# Nanobody variants against a Deferribacterales chorismate dehydratase

This site on chorismate dehydratase from Deferribacterales posed a mixed chemical problem. Its helices and loops placed acidic side chains beside aromatic rings and a proline, so a binder had to cover nonpolar surface while leaving neighbouring charges with either water or a partner. Variants of a 119-residue nanobody (VHH) were ranked against it, each made from the best design so far and compared with it. All structures and binding effects were predicted, not measured, and may be mistaken.

Target sequence: MLIIGEIEYANVYPIFYNLKKKNFEEFRFIKSYPSILNKALREGGIDISCCSSIEYVRNCGNYYILPDISISSLKEVKSVCLFSNYDIKYLKNKKIYLTEESGTSIVLLKIIFKKFYNVEINFSPNKDECEAFLYIGDKALYKYYNNEFKYIFDLGKIWYEATGLPFVYALWLVSKETYSKKRELIKKLYNELIKIKNDSKLNLSSLVEHYFFKGLTPYQIIDYWEIINYNLSKKHIEGLNLFYKYAYEIGEVKNICELDILNF

Starting nanobody: QLQLVESGGGLVQPGGSLRLSCEASGSIARFHYMAWYRQAPGKQRELVAWITTGGNTKYADSVKGRFTISRDNAKNTVYLQMNSLRPEDTAIYYCAAVERERGGSYVHWGKGTPVTVSS

Predicted structure:
């Protein structure tokens, strides 16, 4: 039995829908918030999950990474955006509101300000004090298509413009202990994920009719699925390593570690 | 320039029924998705239901079994039959015609019709 953490985000729905549709008896899915799934993965409550990429570097030595698959953007991502009536250069000493469900997006925001713009920023949990608003996931998508702000700063686009590299938001992580015990089940999951990834964009018009998303039209969801990249190529790995280097340089992580990517 | 005009909203007691209509100024047959959305005060606009040209439908869980979307392409009209209404259904209801464009989608929105469910 392989216990798989399932995040109910739009960006990963094409993968999980097609995986669950096959009805593998050896796979069990646990749905929860990212922070709960990360804790469960660290504590052995689940065997594998698609986790925020910052989880890997903050737990150096604990995980293997599945090869060839990720949740990434090549350029824009739409679901990780800073909204403001001020341009970034005028946000010095302004407060930024954070949505709490992804540490990777927060670290990326800090890198953008500190490394790319050379601007110190402040955060507040109180929207009334804030002049810029970082939203992720479904809320960011809603606000992207229903924008009330003068500026939308897509963090994936900014990353690409500054580095020329893709940005990796999430990785498939398995504990090294789990892998030592469940190698054949992990290999089976990997093979199925690769098949699904390779076909993931063939039938989006049909897929969207099985998906419910409160604030968007079916075409807006299809367009979002079209820009999400599930690959983990050499360029993706270069981007991921650069992200970890910058995260270290700005003090967001204590150590850098090598990427322990499985080989099947 | 497609115009959508909603009607049939109003004040209704809990458990009551309303039928919303959305009349289009032109043909709706070219829109694969026709939809109803709603927005309660201080909340994000949310999908209530959509219907395809083929008659396939999708409903929000909160309205499933109580609401029925339909379309009449000959009359260029979309309907929302709302039964067993609850105070939580209080919102402005918007008709939408969803168009596919290169690089995204465009939505033709109606002006909205208010629905208030209160005893």
């Amino acid at each position: 039995m392989l216990i798989i953490g399932e995040i109910e985000y739009a960006n990963v729905y094409p993968i999980f829908y097609n995986l669950k549709k096959k009805n593998f008896e050896e796979f069990r899915f646990i749905k929860s918030y990212p922070s709960i799934l990360n804790k469960a993965l660290r504590e052995g409550g689940i065997d594998i999950s698609c986790c925020s990429s910052i989880e890997y570097v903050r737990n150096c030595g604990n995980y293997y990474i599945l090869p060839d698959i990720s949740i990434s953007s090549l350029k824009e991502v739409k679901s990780v955006c800073l909204f403001s009536n001020y341009d970034i250069k005028y946000l010095k000493n302004k407060k930024i509101y954070l949505t709490e469900e992804s540490g990777t997006s927060i670290v990326l925001l800090k890198i953008i300000f500190k490394k790319f713009y050379n601007v110190e920023i402040n955060f507040s949990p109180n929207k009334d004090e804030c002049e810029a608003f970082l939203y992720i996931g479904d809320k960011a998508l809603y606000k992207y298509y229903n924008n009330e702000f003068k500026y939308i700063f897509d963090l994936g686009k900014i990353w690409y413009e500054a580095t020329g590299l893709p940005f990796v938001y999430a990785l498939w992580l398995v504990s090294k202990e789990t892998y030592s015990k469940k190698r054949e089940l992990i290999k089976k999951l990997y093979n199925e994920l690769i098949k699904i990834k390779n076909d993931s964009k063939l039938n989006l018009s049909s897929l969207v009719e099985h998906y419910f998303f409160k604030g968007l039209t079916p075409y807006q969801i299809i367009d979002y699925w079209e820009i999400i990249n599930y690959n983990l190529s050499k360029k993706h790995i270069e981007g991921l390593n650069l992200f970890y280097k910058y995260a270290y340089e700005i003090g967001e992580v204590k150590n850098i570690c090598e990427l322990d990517i499985l080989n099947f | 320039q497609l115009q959508l005009v909603e009607s049939g909203g109003g004040l209704v007691q809990p458990g009551g029924s309303l039928r919303l209509s959305c009349e289009a100024s032109g043909s709706i047959a070219r829109f694969h998705y026709m939809a109803w959305y709603r927005q309660a005060p201080g909340k994000q606009r949310e999908l209530v239901a959509w219907i395809t040209t083929g008659g396939n439908t999708k409903y929000a869980d909160s309205v499933k079994g109580r609401f029925t979307i339909s379309r009449d392409n000959a009359k260029n009209t979309v309907y929302l039959q709302m039964n067993s209404l609850r105070p939580e259904d209080t919102a402005i209801y918007y008709c939408a015609a969803v168009e596919r464009e290169r690089g995204g989608s465009y939505v033709h929105w109606g002006k909205g019709t208010p629905v208030t469910v209160s005893s």

Residues were numbered sequentially along each chain, without an antibody numbering scheme. All edits were to the binder.

## N56→Q

The first design lengthened the amide side chain of N56 in CDR2, which only grazed target E209. It ranked about level with the start, and the edit was not kept. Q56 reached far enough to rest against E209, but that extra contact apparently added little.

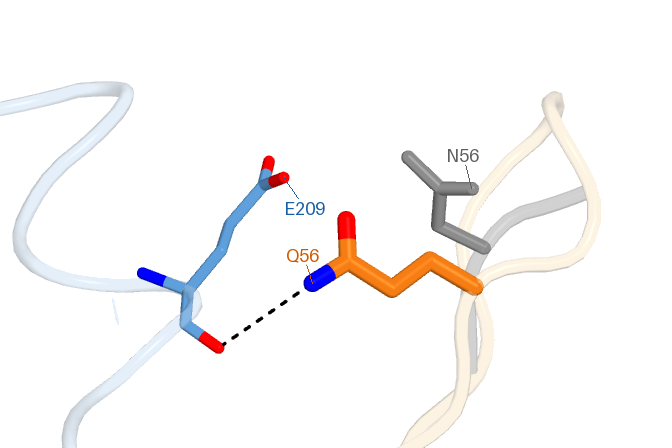
N56→Q beside target E209, with the old side chain in gray, the new one in orange and the target in blue. Dashes in these pictures mark polar contacts in a single prediction; the text counts only contacts that most of the models share.

## R100→V

In CDR3, R100 was replaced by valine. The arginine had lain against target Y219, hydrogen-bonded to its backbone and formed a salt bridge with target D223. The predicted effect was strongly negative, and R100 stayed. The model could not place this variant reliably on the target. Valine is short and uncharged, so it probably could replace neither the reach of arginine nor its pairing with an acid.

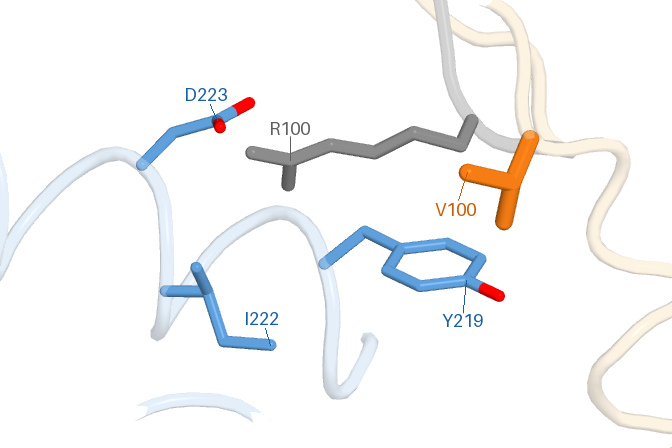
R100→V laid onto the earlier design's pose, with target Y219, I222 and D223.

## Y33→L

Leucine took the place of Y33 in CDR1, which had hydrogen-bonded to target E209 and packed against E209, P218 and Y219. This design ranked far lower and was set aside. No dependable binding geometry emerged. A likely reason was that tyrosine suited both sides of this patch, with a flat ring for the nonpolar surface and a hydroxyl for the acid, whereas leucine offered neither feature.

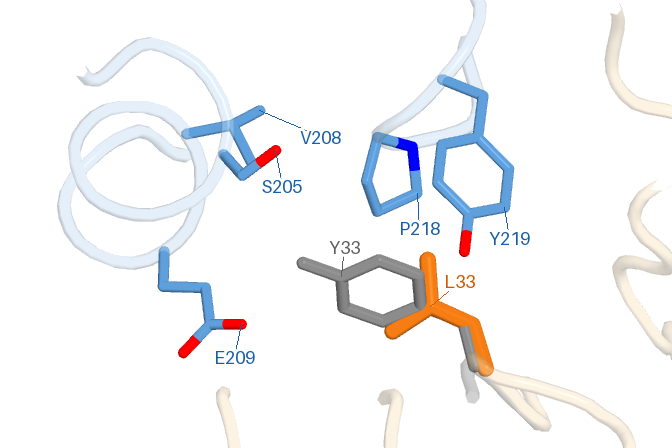
Y33→L overlaid on the earlier design's pose, among target S205, V208, E209, P218 and Y219.

## K58→V/R100→K

This design put valine at K58, a CDR2 residue resting on target F212, and lysine at R100, the CDR3 partner of target Y219 and D223. By the model, it was much less likely to bind, and neither edit was carried forward.

Its position on the target was too uncertain for contacts to be read. Lysine preserved the charge at 100 but lacked arginine's broad, hydrogen-bonding guanidinium group, while valine at 58 may have been too short to cover F212. Either edit could have caused the drop.

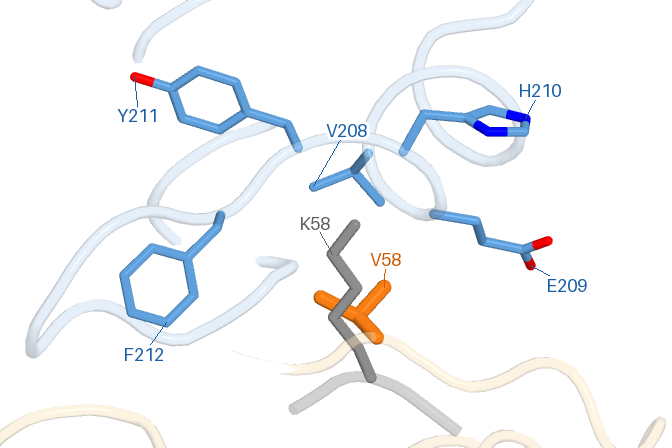
K58→V with target V208, E209, H210, Y211 and F212.

## Y33→L/W50→I

Two aromatic residues became aliphatic: Y33, which met target E209, P218 and Y219, and W50 in CDR2, which also leaned on E209. The design ranked far below the start, which remained the best design so far. The model settled on no trustworthy complex. Since Y33→L alone had already produced a large drop, this result said little about isoleucine at 50.

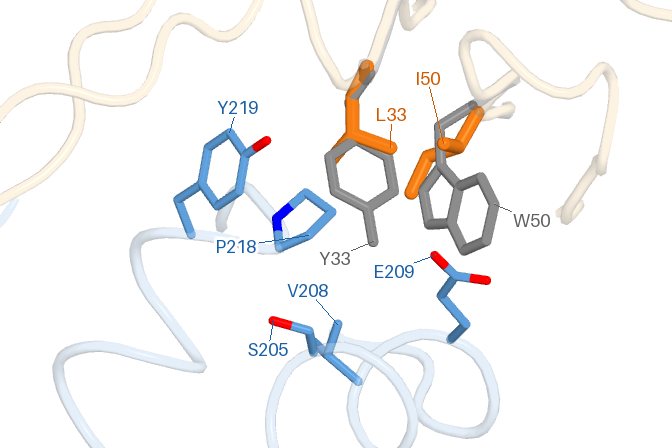
Y33→L/W50→I laid onto the earlier design's pose, near target S205, V208, E209, P218 and Y219.

## V98→E

V98 in CDR3, which sat against target T217 and Y219, was changed to glutamate. The predicted effect was positive, and this became the best design so far.

E98 kept that packing and added hydrogen bonds to target T217 and the backbone of Y219 and Q220. Backbone amides are good partners for a carboxylate, which may explain why an acid was accepted near an acidic surface, although the longer reach may also have mattered. Elsewhere, binder R100 gained a salt bridge to target E226, binder Y37 met T217, and the backbone hydrogen bond to target D223 passed from binder G104 to S105. Binder H32 lost its hydrogen bond to target E209.

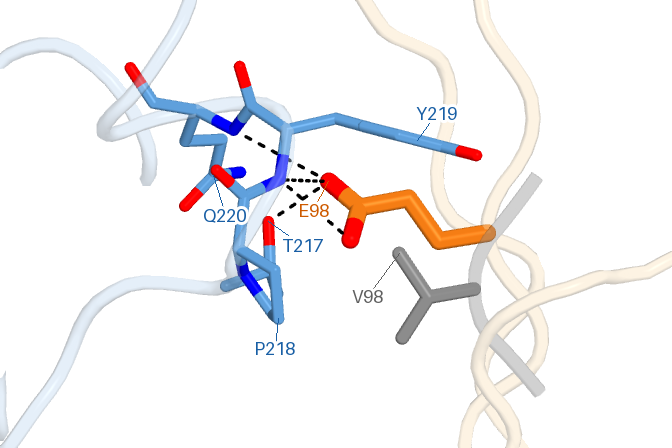
V98→E with target T217, P218, Y219 and Q220.

## E98→L

The same position was next given leucine, in place of the glutamate that touched target T217 and Y219 and hydrogen-bonded to T217 and the nearby backbone. The design ranked higher again, and L98 was carried forward.

Leucine gave up the hydrogen bonds but lay across target T217, P218 and Y219. Burying a carboxylate means stripping away its water, a cost that the bonds of E98 may have only partly repaid. One reading of the whole sequence was that reaching farther than valine helped, and doing so with a nonpolar side chain helped more.

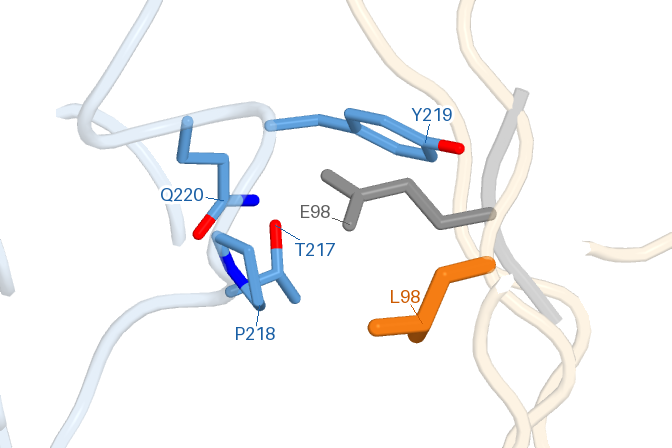
E98→L against target T217, P218, Y219 and Q220.

## Y59→W/L98→I

Y59 in CDR2, at the very edge of contact with target F212, became tryptophan. At the same time L98, which covered target T217, P218 and Y219, became isoleucine. The model judged this design less likely to bind, so both edits were dropped.

W59 still only brushed F212. I98 held on to T217 and Y219 but missed P218. Binder W50 also lost contact with that proline, and binder R100 lost its salt bridge to target E226. Isoleucine, like valine, branches close to the backbone and may have fitted less well than leucine, but its effect could not be separated from that of W59.

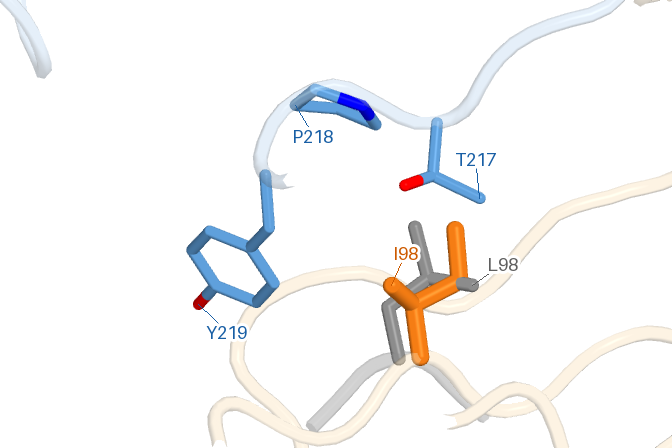
L98→I with target T217, P218 and Y219.

## S105→I

Isoleucine replaced S105 in CDR3, which touched target Y219 and hydrogen-bonded through its backbone to target D223. The predicted effect was roughly neutral, and serine was retained. I105 spread over Y219, Q220 and D223 of the target, but the backbone bond disappeared, as did the contact between binder L47 and target K214. The gains and losses may have cancelled.

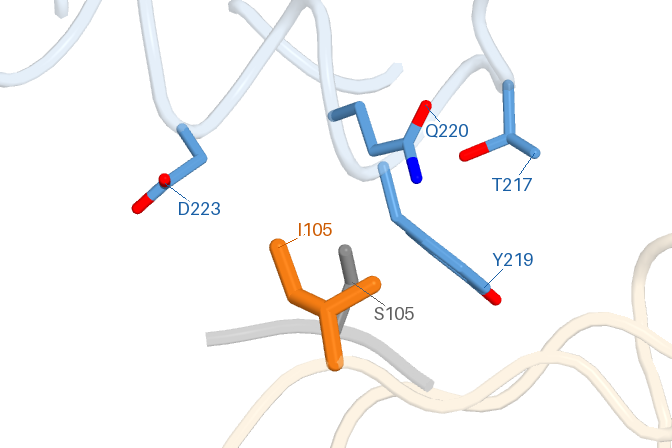
S105→I beside target T217, Y219, Q220 and D223.

## Y33→F/R100→E

One edit removed the hydroxyl of Y33, the hydrogen-bond partner of target E209. The other reversed the charge of R100, which by then packed against target Y219 and I222 and paired with D223 and E226. Together they had a large negative predicted effect and were not kept.

F33 still covered target P218 and Y219 but no longer engaged E209, and E100 retained only its contact with Y219. Taking a partner away from one acid and placing a negative charge near others were both plausible costs. Their shares were unknown, because neither edit was tried alone.

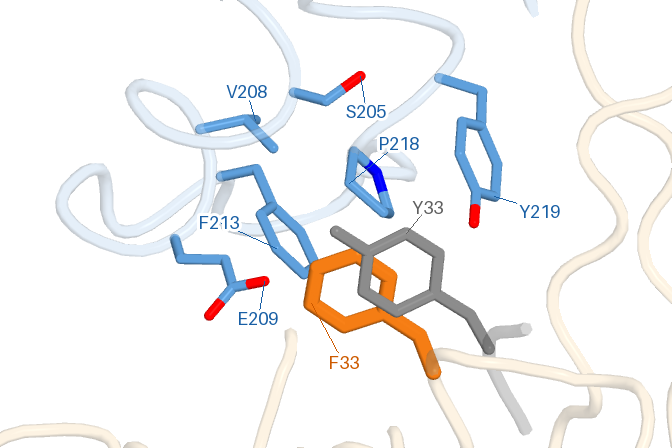
Y33→F among target S205, V208, E209, F213, P218 and Y219.

## S105→V

Valine was tried at S105, the CDR3 serine lying against target Y219 with its backbone bonded to D223. The ranking hardly moved, leaving the best design so far unchanged. Like isoleucine, V105 traded the hydrogen bond for packing against target Y219, Q220 and D223. This again suggested that more nonpolar contact here brought little net benefit.

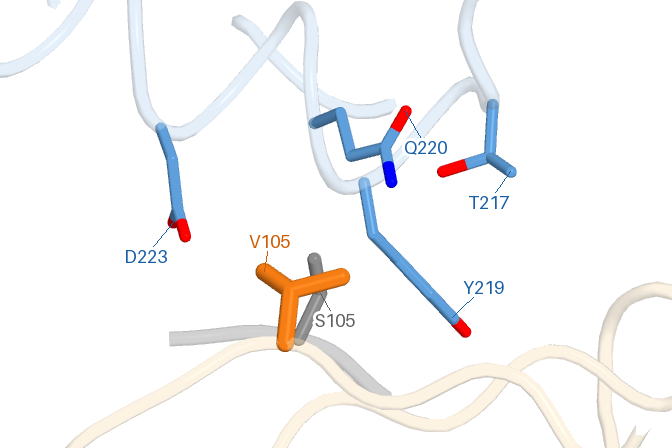
S105→V with target T217, Y219, Q220 and D223.

## Y33→V/S105→G

Two binder residues bordering target Y219 were made smaller. Y33, which also met target E209 and P218, became valine, and S105, which also bonded to target D223, became glycine. The resulting design was far less likely to bind, by the model, and was discarded.

It could not be positioned with confidence. Loss of the tyrosine was a reasonable suspect, given the result for Y33→L, but glycine might also have loosened CDR3.

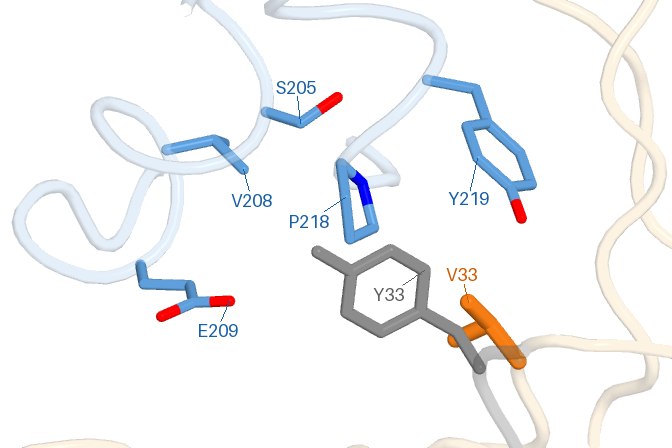
Y33→V near target S205, V208, E209, P218 and Y219.

## T57→A/S105→I

T57 in CDR2, which had no lasting contact with the target, became alanine. Alongside it, isoleucine again replaced S105 next to target Y219 and D223. This design ranked higher and became the best design so far, carrying both edits forward.

A57 made no consistent target contact either, and I105 packed against Y219, Q220 and D223 as before. In the binder framework, Q44 left target Y142 and hydrogen-bonded to target E148 and the backbone of N146, while binder R45 lost its bond to N146. Because S105→I alone had been neutral, the gain pointed to T57→A or to the combination. The contacts at position 57 did not explain it.

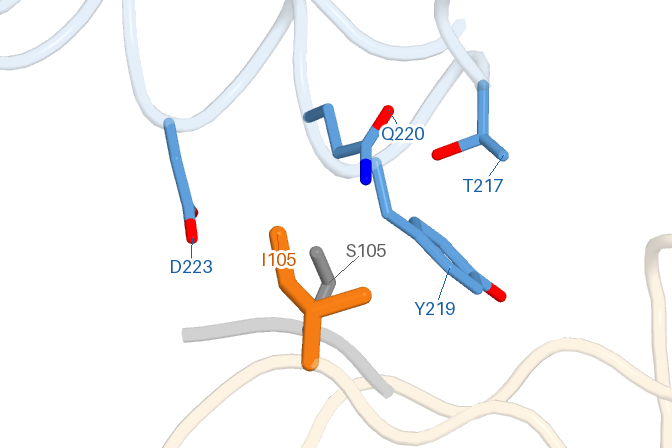
S105→I, one of the paired edits, with target T217, Y219, Q220 and D223.

## W50→R

Arginine was substituted for W50 in CDR2, whose indole ring now lay against target E209, F212 and P218. The design fell far down the ranking, and tryptophan stayed. The model found no reliable arrangement for the complex. Although arginine could in principle have paired with E209, it probably could not replace a broad, rigid ring against the phenylalanine and proline.

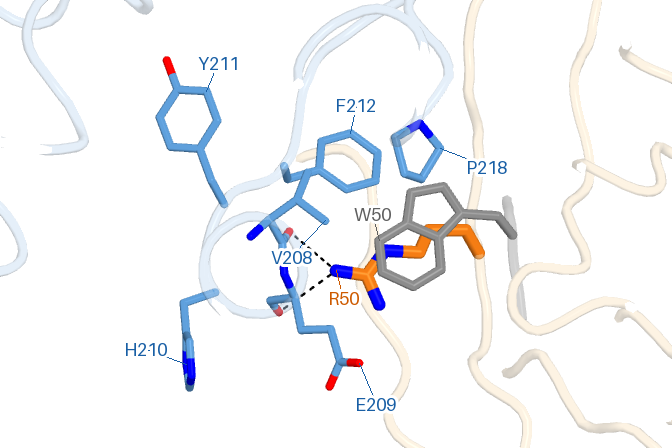
W50→R with target V208, E209, H210, Y211, F212 and P218.

## I105→A

I105, which contacted target Y219, Q220 and D223, was trimmed to alanine. By the model, binding was about as likely as before, and I105 remained in place. A105 still touched Y219 and Q220 but no longer reached D223, and binder Q44 regained its contact with target Y142. The result supported the view that side-chain bulk at 105 mattered little.

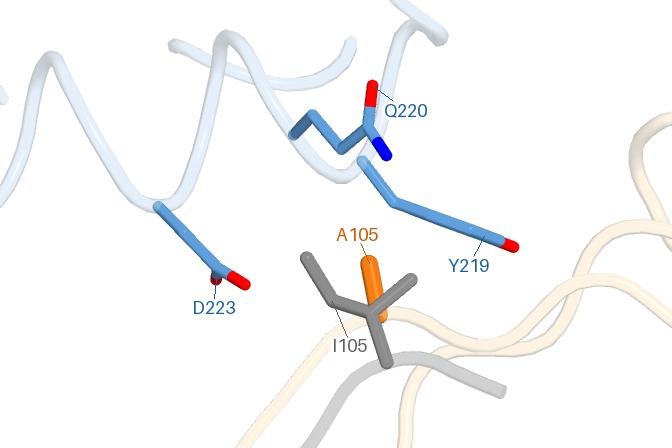
I105→A beside target Y219, Q220 and D223.

## T57→A/V98→L/S105→I and the target's preferences

The best design overall differed from the start by T57→A/V98→L/S105→I. It ranked far higher than the start, and its interface was predicted with confidence.

Final nanobody: QLQLVESGGGLVQPGGSLRLSCEASGSIARFHYMAWYRQAPGKQRELVAWITTGGNAKYADSVKGRFTISRDNAKNTVYLQMNSLRPEDTAIYYCAALERERGGIYVHWGKGTPVTVSS

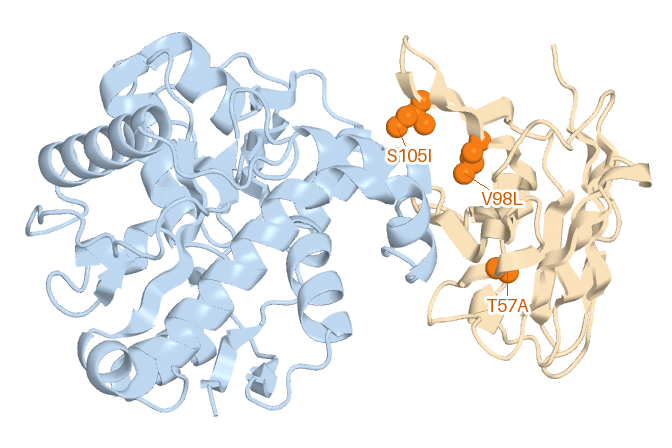
The whole final complex, with the target in pale blue, the binder in pale orange and the side chains that differ from the start as orange spheres.

The predictions favored a binder that covered target F212, P218 and Y219 while supplying partners for the acids around them. Binder positions 33, 50 and 100 appeared to carry this interface. Tyrosine at 33 combined a ring for P218 and Y219 with a hydrogen bond to target E209. Tryptophan at 50 spanned E209, F212 and P218. Arginine at 100 lay along Y219 and formed salt bridges with target D223 and E226.

At binder position 98, the model preferred leucine against target T217 and Y219, ahead of glutamate and then valine. Position 105 tolerated serine, valine, isoleucine and alanine, and alanine at 57 was favored alongside I105 for reasons that remained unclear. Around this core, binder L47, K58 and A60 covered target F212, and binder Q44 and R45 bonded to the target's Y142, N146 and E148 patch, though none of these was edited alone.

The predictions argued against an aliphatic residue at 33, arginine at 50 and a short nonpolar residue at 100. On the weaker evidence of paired edits, they also warned against an acid at 100, and even against the conservative-looking Y33→F, L98→I and R100→K.